The target is RelE, a bacterial toxin of the mRNA interferase family. Its site combines β-strands and adjoining loops with side chains from nearby helices, and the binder is an antibody Fv.

Target sequence: MSYSLQFHALALKEWKKLDASIREQFKKKLAERLQQPRVPSSALSGMRDCYKIKLRSIGYRLVYKVNDDILFVTVISIGKRERLEAYRQALRRMPSEE

Starting design: VH: QVQLQESGPGLVKPSETLSLTCTVSGFSVSRRSWHWVRQAPGKGLEWLGVIYRSGSTNYNTPFTSRLTISVDTSKNQFSLKLSSVTAADTAVYYCARNSGVILDHWGQGTLVTVSS VL: EIVLTQSPDFQSVTPKEKVTITCRASQSVVISLHWYQQKPDQSPKLLIKHAKQLLSGIPSRFSGSGSGTDFTLTINSLEAEDAATYYCQQAITVLATFGQGTKLEIK

A model of the two together, with the target as the first chain:
């Protein structure tokens, strides 16, 4: 079952600022994740239904959220590994959940 | 097995409110997001808006002041109200189910004519 | 807001020809670009999702390509029943938009 890819508006702005080679690497990994987006080794603790993609060689992280009911993978934030930037921004952009 | 059917008046006078209902069969209206799309005669598709499971809505920019989309879970329906209509609002109106960001099921469409 | 511009608006085509339709986005939609077919007096039908993933039951003569801002729908050997209007759609964010459409008619 394939998921649809969507971006939080601020994440799309972050995407546009990436170098082209970084965008290509993320596109490849996102296309793989859309087939089976719940990857336990990439799950983020404290952030329900959220997962990460890392680009190890260049220190970039992408955070996405999975919704199984409507089949979305939504990119929440993209940032450098430094100071947990992507994770902190993802937390700010997510609604509270009970 | 999922079926969507638009219903409502085919003729609406200028300045009045266009009101349509989409009846959903074979699927619970509470489990997905639902869209309205219209197509003026001889023209392309125009996305109007979406209502999410939470009840939140997003409307296309030209319609933010005139459009209301709502859900009636007891009747398994969702609806469209477009206020202050003009002849430019004459179109075939489609309801559609969201599956991800794609519209995988569409109603047959209903023509609404805005005329005196 | 993201504008999708299709080319051409209209094309008169002969069966068995290869047909190419383009869609250009005013800003990147990554791979969140989908193609619909609408035959006369019918509702739109989804053909391709995420630029190049054919839906089940869609003939293999249809293919899609592209990412970012430039996308293409190709019909490799046109059949008479492919006479329709084709729309690209983006929904990279919550605000969806459609291209203006490309109408294919048989000569």

Numbering runs sequentially along each chain, not by an antibody scheme, and the binder's residues are marked heavy or light. All structures and binding effects here come from computer modelling, not from measurement.

In the starting design, which is the first baseline, heavy Val101 rests against RelE's strand residues Ser4 and Phe72. Light Val30, Ile31 and Ile92 cover a hydrophobic patch formed by RelE's Leu5, Phe7 and Trp15, and light Ser32 hydrogen-bonds to the backbone of that leucine. Light His50 and Ser67 meet the target's helical residues Leu34 and Lys27, respectively.

## Mutant 1: heavy Gly100

Changing heavy glycine 100 to serine in CDR-H3 is predicted to destabilize the complex. The glycine only grazes RelE's Ser4, Ile70 and Leu71, and the mutant has no reliable pose. Space may be too tight for a side chain, or the loop may need a backbone shape that favors glycine.

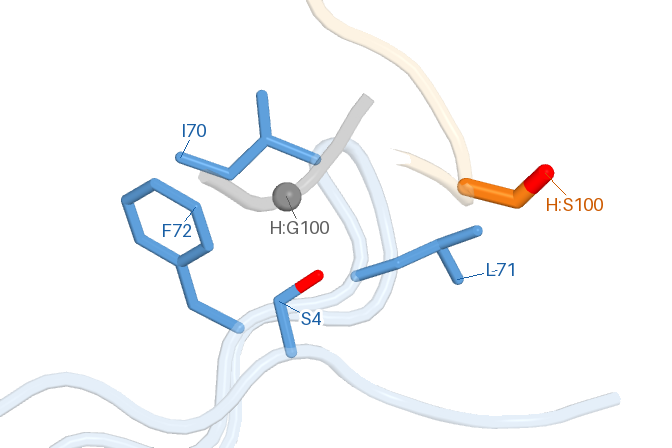
Heavy glycine 100 to serine, overlaid on the baseline pose, with the old residue gray, the new one orange and RelE's Ser4, Ile70, Leu71 and Phe72 blue. These views use one predicted model apiece and draw its polar contacts as dashes; the discussion ignores those that don't recur across predictions.

## Mutant 2: light Ile92

The edit of light isoleucine 92 to leucine, in CDR-L3, comes out behind in the prediction. Isoleucine lies against RelE's Phe7, while leucine cannot be placed with confidence. The two are alike in size and hydrophobicity, so the position of the branch probably matters.

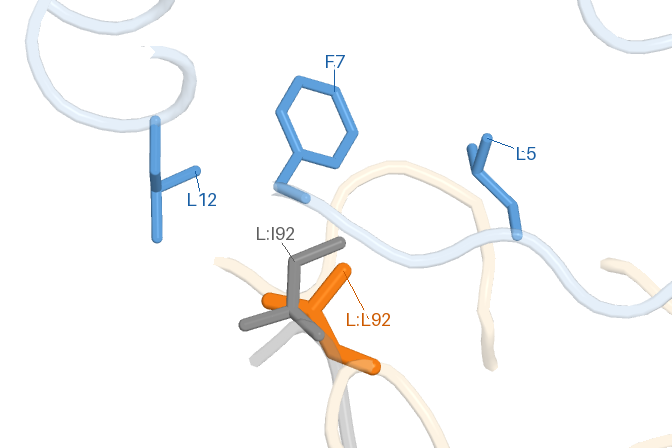
Light isoleucine 92 to leucine, beside RelE's Leu5, Phe7 and Leu12.

## Mutant 3: light Thr93

Also in CDR-L3, light threonine 93 to tyrosine is predicted to make the complex less stable. Threonine makes only marginal contact with RelE's Gln6, and the mutant's arrangement is uncertain. The contacts do not explain the loss.

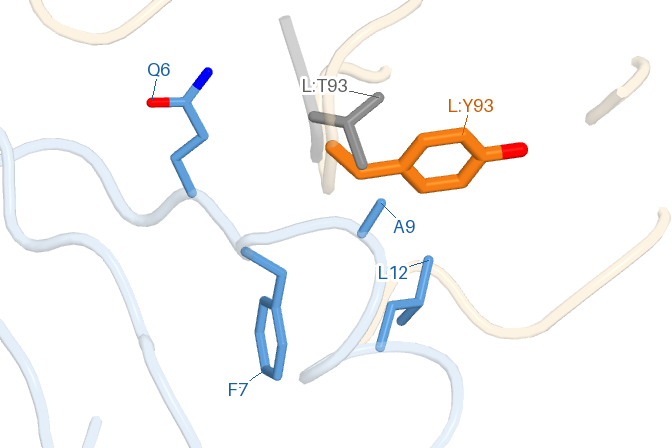
Light threonine 93 to tyrosine, with RelE's Gln6, Phe7, Ala9 and Leu12.

## Mutant 4: light Val30

With light valine 30 to leucine in CDR-L1, the design falls behind the baseline in the prediction. Valine nestles against the rings of RelE's Phe7 and Trp15. No dependable pose emerges for leucine, whose longer side chain may overfill that space.

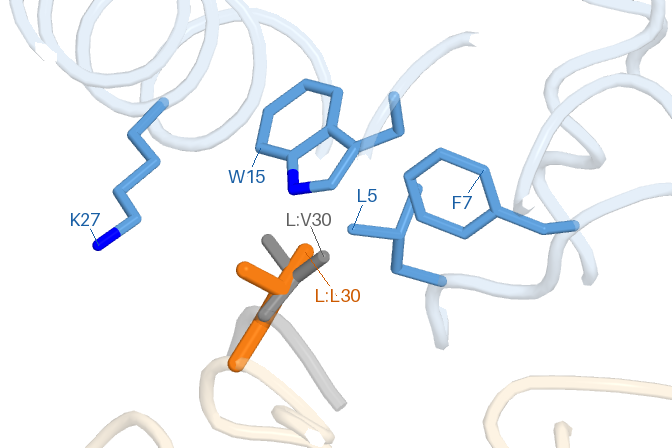
Light valine 30 to leucine, among RelE's Leu5, Phe7, Trp15 and Lys27.

## Mutant 5: light Ile92

The prediction puts light isoleucine 92 to tyrosine behind the baseline. Isoleucine's contact with RelE's Phe7 gives way to a poorly defined pose. Since both an isomer and a larger aromatic residue fare worse, this CDR-L3 position seems to prefer isoleucine's β-branched shape.

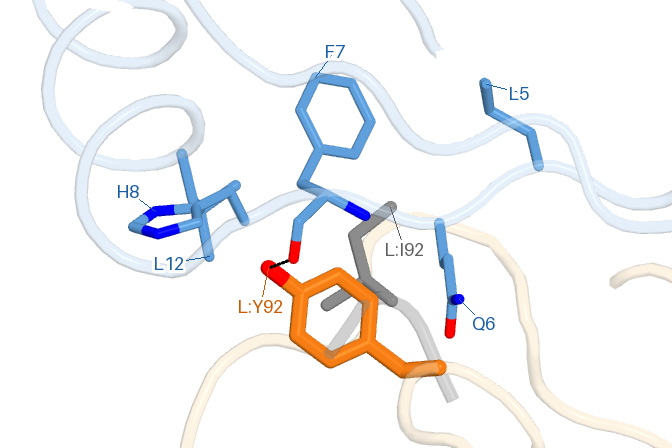
Light isoleucine 92 to tyrosine, near RelE's Leu5, Gln6, Phe7, His8 and Leu12.

## Mutant 6: heavy Val101

Changing heavy valine 101 to threonine in CDR-H3 is predicted to stabilize the complex, and this mutant becomes the baseline. Like valine, threonine rests on RelE's Ser4 and Phe72 and hydrogen-bonds to Ser4 through its backbone. New hydrogen bonds appear elsewhere, from the backbone of heavy Ser99 to RelE's Ser4 and from light Lys49 to RelE's Ser2. Threonine keeps valine's shape but trades a methyl for a hydroxyl, which plausibly suits a spot between a polar serine and an aromatic ring.

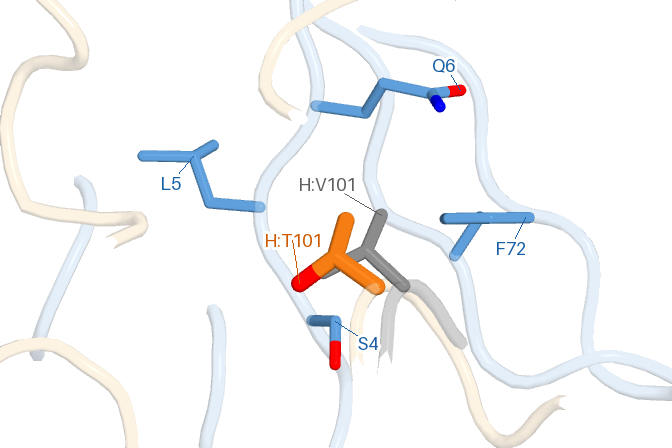
Heavy valine 101 to threonine, beside RelE's Ser4, Leu5, Gln6 and Phe72.

## Mutant 7: light Ala91

Light alanine 91 to glycine, in CDR-L3, comes out far behind in the prediction. Alanine only brushes RelE's Gln6, so direct contact hardly accounts for the drop, and the mutant yields no trustworthy pose. The methyl group may help hold the loop in shape.

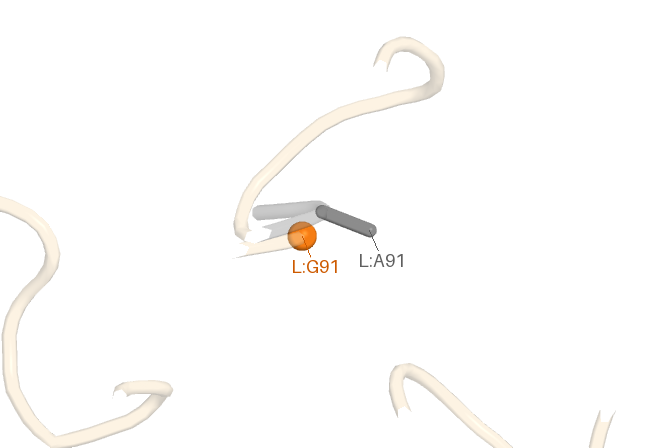
Light alanine 91 to glycine, with no RelE residue close enough to be drawn.

## Mutant 8: heavy Gly100

The edit of heavy glycine 100 to tyrosine is predicted to destabilize the complex greatly. In the current baseline, this CDR-H3 glycine shares a backbone-to-backbone hydrogen bond with RelE's Ile70. The mutant cannot be positioned reliably, but a bulky ring would probably obstruct so close an approach of the main chains.

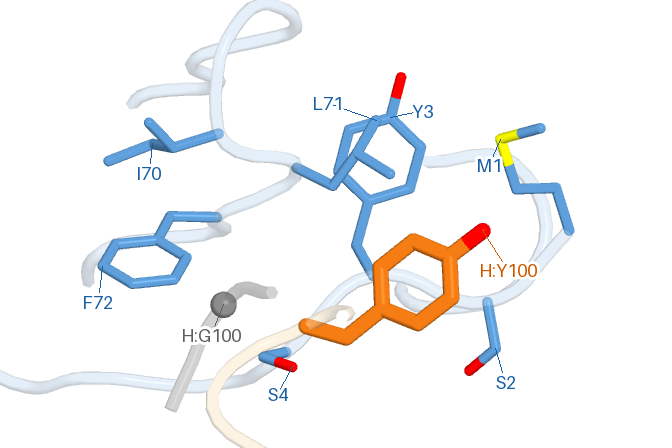
Heavy glycine 100 to tyrosine, with RelE's Met1 to Ser4 and Ile70 to Phe72.

## Mutant 9: light Ser28

In CDR-L1, light serine 28 to alanine comes out about level in the prediction and is not carried forward. Serine skims RelE's Leu12, Trp15 and Lys16, and alanine still skims Leu12 and Lys16. The hydroxyl appears to contribute little at this edge of the site.

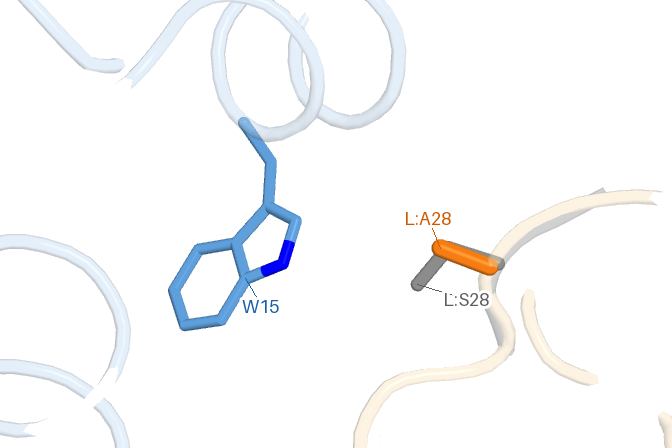
Light serine 28 to alanine, next to RelE's Trp15.

## Mutant 10: light Ser32

With light serine 32 to threonine in CDR-L1, the design comes out ahead in the prediction, so the edit joins heavy Thr101 in the baseline. The hydrogen bond to the backbone of RelE's Leu5 survives. Heavy Thr101 gains a side-chain hydrogen bond to RelE's Ser4, and the backbone of light Ala91 gains one to RelE's Gln6. The added methyl may restrain the hydroxyl and help seat both chains along the strand.

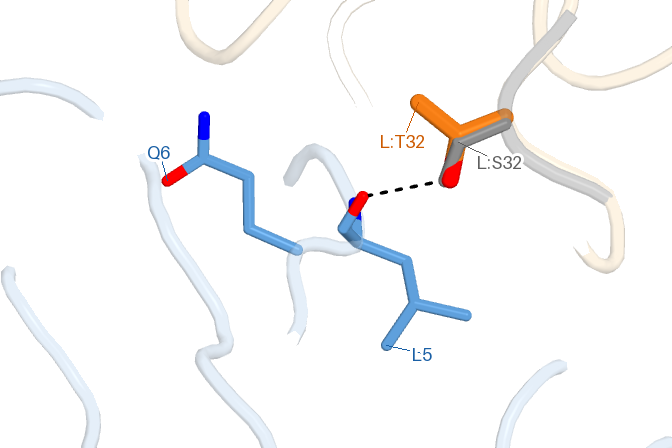
Light serine 32 to threonine, alongside RelE's Leu5 and Gln6.

## Mutant 11: light His50

A large destabilization is predicted for light histidine 50 to tryptophan, in CDR-L2. Histidine fits against RelE's Ser4 and Leu34 while hydrogen-bonding to the backbone of Leu5. Tryptophan has no well-defined placement, and its larger ring system probably cannot meet the same packing and bonding geometry.

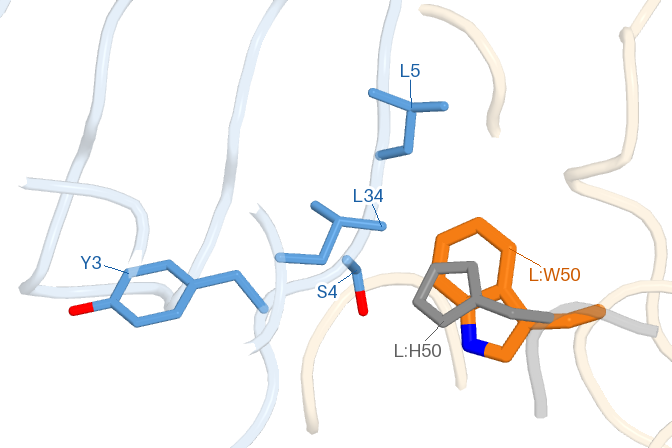
Light histidine 50 to tryptophan, among RelE's Tyr3, Ser4, Leu5 and Leu34.

## Mutant 12: light Val30

Made on the baseline with both threonine edits, light valine 30 to leucine falls far behind in the prediction. Valine now contacts RelE's Lys27 as well as Phe7 and Trp15, and leucine again lacks a reliable pose. A snugger fit around this CDR-L1 position could explain the heavier penalty.

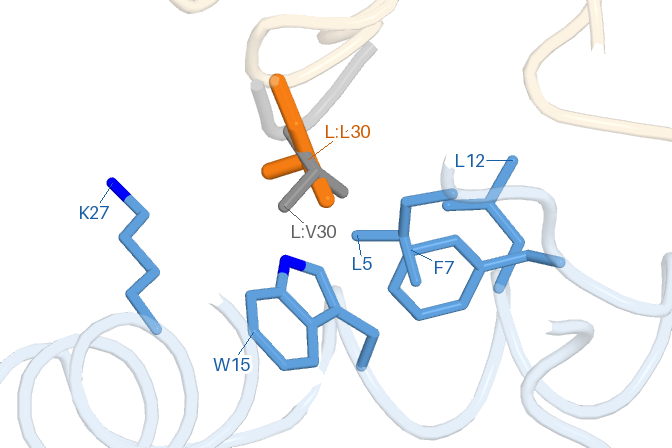
Light valine 30 to leucine, with RelE's Leu5, Phe7, Leu12, Trp15 and Lys27.

## Mutant 13: heavy Gly100

Heavy glycine 100 to methionine is predicted to destabilize the complex sharply. Glycine pairs its backbone with that of RelE's Ile70, whereas the mutant's pose is unresolved. Small, aromatic and flexible replacements have all lost ground, suggesting that this point in CDR-H3 tolerates side chains poorly.

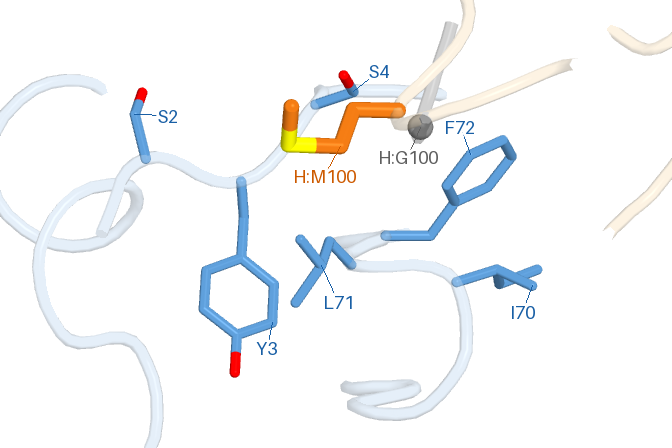
Heavy glycine 100 to methionine, near RelE's Ser2 to Ser4 and Ile70 to Phe72.

## Mutant 14: heavy Asn98

Heavy asparagine 98 to glycine, in CDR-H3, comes out far ahead in the prediction and is carried into the baseline. Asparagine lightly touches RelE's Ile70 and Phe72, and glycine makes no consistent target contact, so the benefit looks indirect.

Heavy Arg32 now forms a backbone-to-backbone hydrogen bond with RelE's Asp69 and leans on its Leu71, while heavy Tyr52 settles against its Ile70. In exchange, heavy Thr101 loses packing against RelE's Ser4 and Gln6, and light Ala91 loses its backbone hydrogen bond to that glutamine. Removing the side chain may give the other heavy loops room to close on the target.

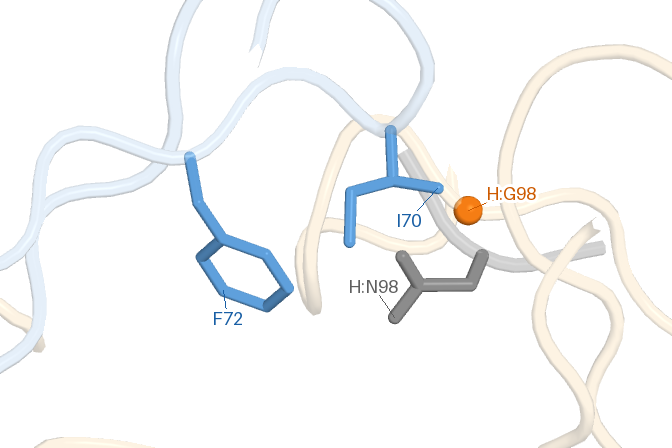
Heavy asparagine 98 to glycine, beside RelE's Ile70 and Phe72.

## Mutant 15: heavy Arg32

The prediction places heavy arginine 32 to serine, in CDR-H1, far behind the baseline. The backbone bond with RelE's Asp69 and the packing against its Leu71 both disappear, leaving a faint contact with Asp69. Serine has the same backbone groups, so arginine's long side chain probably helps hold them in position by lying against the leucine.

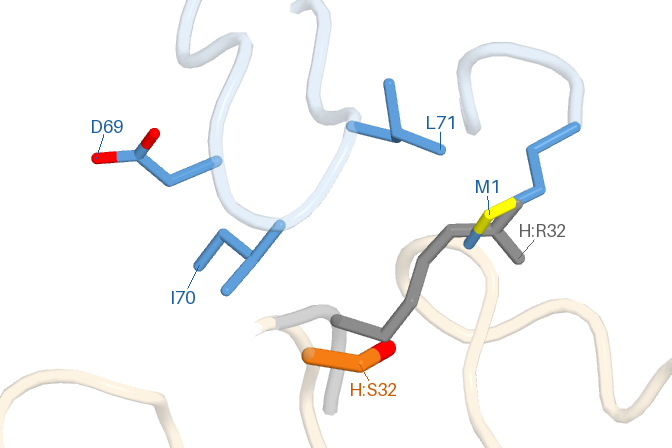
Heavy arginine 32 to serine, with RelE's Met1, Asp69, Ile70 and Leu71.

## Mutant 16: light Ala91

On the baseline carrying heavy Gly98, light alanine 91 to glycine is again predicted to destabilize the complex severely. Its own contacts stay slight, shifting from RelE's Leu5 and Gln6 to Leu5 and Phe72. The losses fall on the other chain: heavy Arg32 gives up its backbone bond with RelE's Asp69, and heavy Tyr52 and Ile102 stop packing against RelE's Phe72 and Ser4, respectively. This suggests that the CDR-L3 alanine helps support the heavy loops.

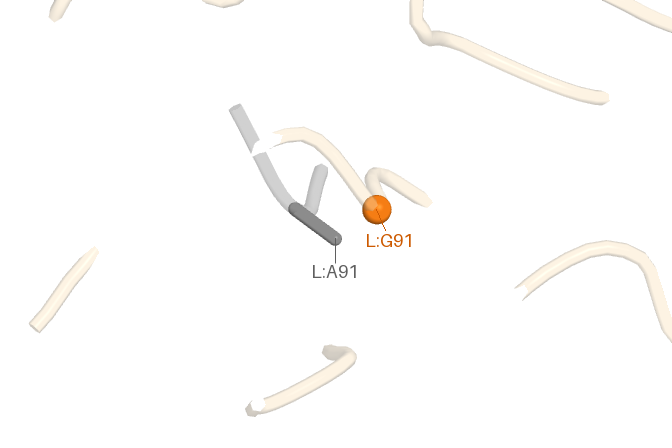
Light alanine 91 to glycine, with no target residue near enough to appear.

## Mutant 17: light Val30

Light valine 30 to tyrosine, in CDR-L1, trails the baseline by a wide margin in the prediction. Valine fits against RelE's Phe7, Trp15 and Lys27, while tyrosine gives no convincing pose. As with leucine, excess bulk is the likely cause.

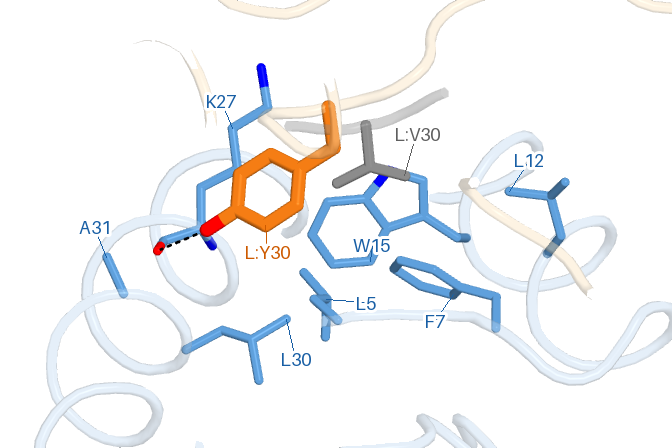
Light valine 30 to tyrosine, among RelE residues including Phe7, Trp15, Lys27 and Leu30.

## The resulting design

The best design of the series is mutant 14, which combines heavy valine 101 to threonine, light serine 32 to threonine and heavy asparagine 98 to glycine. It comes out far ahead of the start in the prediction, and its interface is modelled with confidence.

Final design: VH: QVQLQESGPGLVKPSETLSLTCTVSGFSVSRRSWHWVRQAPGKGLEWLGVIYRSGSTNYNTPFTSRLTISVDTSKNQFSLKLSSVTAADTAVYYCARGSGTILDHWGQGTLVTVSS VL: EIVLTQSPDFQSVTPKEKVTITCRASQSVVITLHWYQQKPDQSPKLLIKHAKQLLSGIPSRFSGSGSGTDFTLTINSLEAEDAATYYCQQAITVLATFGQGTKLEIK

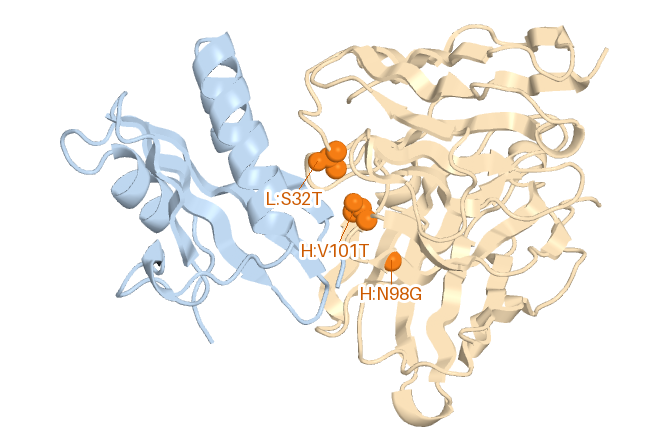
The whole final complex, with RelE pale blue, the binder pale orange and the side chains that differ from the start as orange spheres.

## What RelE asks of a binder

The predictions favor a close fit to RelE's main chain. Heavy Arg32, heavy Gly100 and light Ile92 pair their backbones with the target's Asp69, Ile70 and Phe7, respectively, while light Thr32 and His50 bond to the backbone of its Leu5. Along that strand, threonine is preferred over serine at light 32 and over valine at heavy 101.

Near RelE's Asp69 to Phe72, the favored pattern is glycine at heavy 98 and 100, with larger residues reaching in from the neighboring loops. Heavy Arg32 and Tyr52 supply packing, and heavy Arg53 forms a salt bridge with the target's Asp69, though of these only Arg32 was varied. Around RelE's Phe7, the predictions favor β-branched hydrophobic side chains: valine at light 30 and isoleucine at light 92. Light 28 accepts serine or alanine.

The predictions argue against adding a side chain at heavy 100, enlarging light 30, 50 or 93, reshaping light 92, or trimming heavy Arg32 or light Ala91. Overall, they favor compact residues that let the loops lie close to RelE, and none of the large aromatic substitutions tried improves the modelled binding.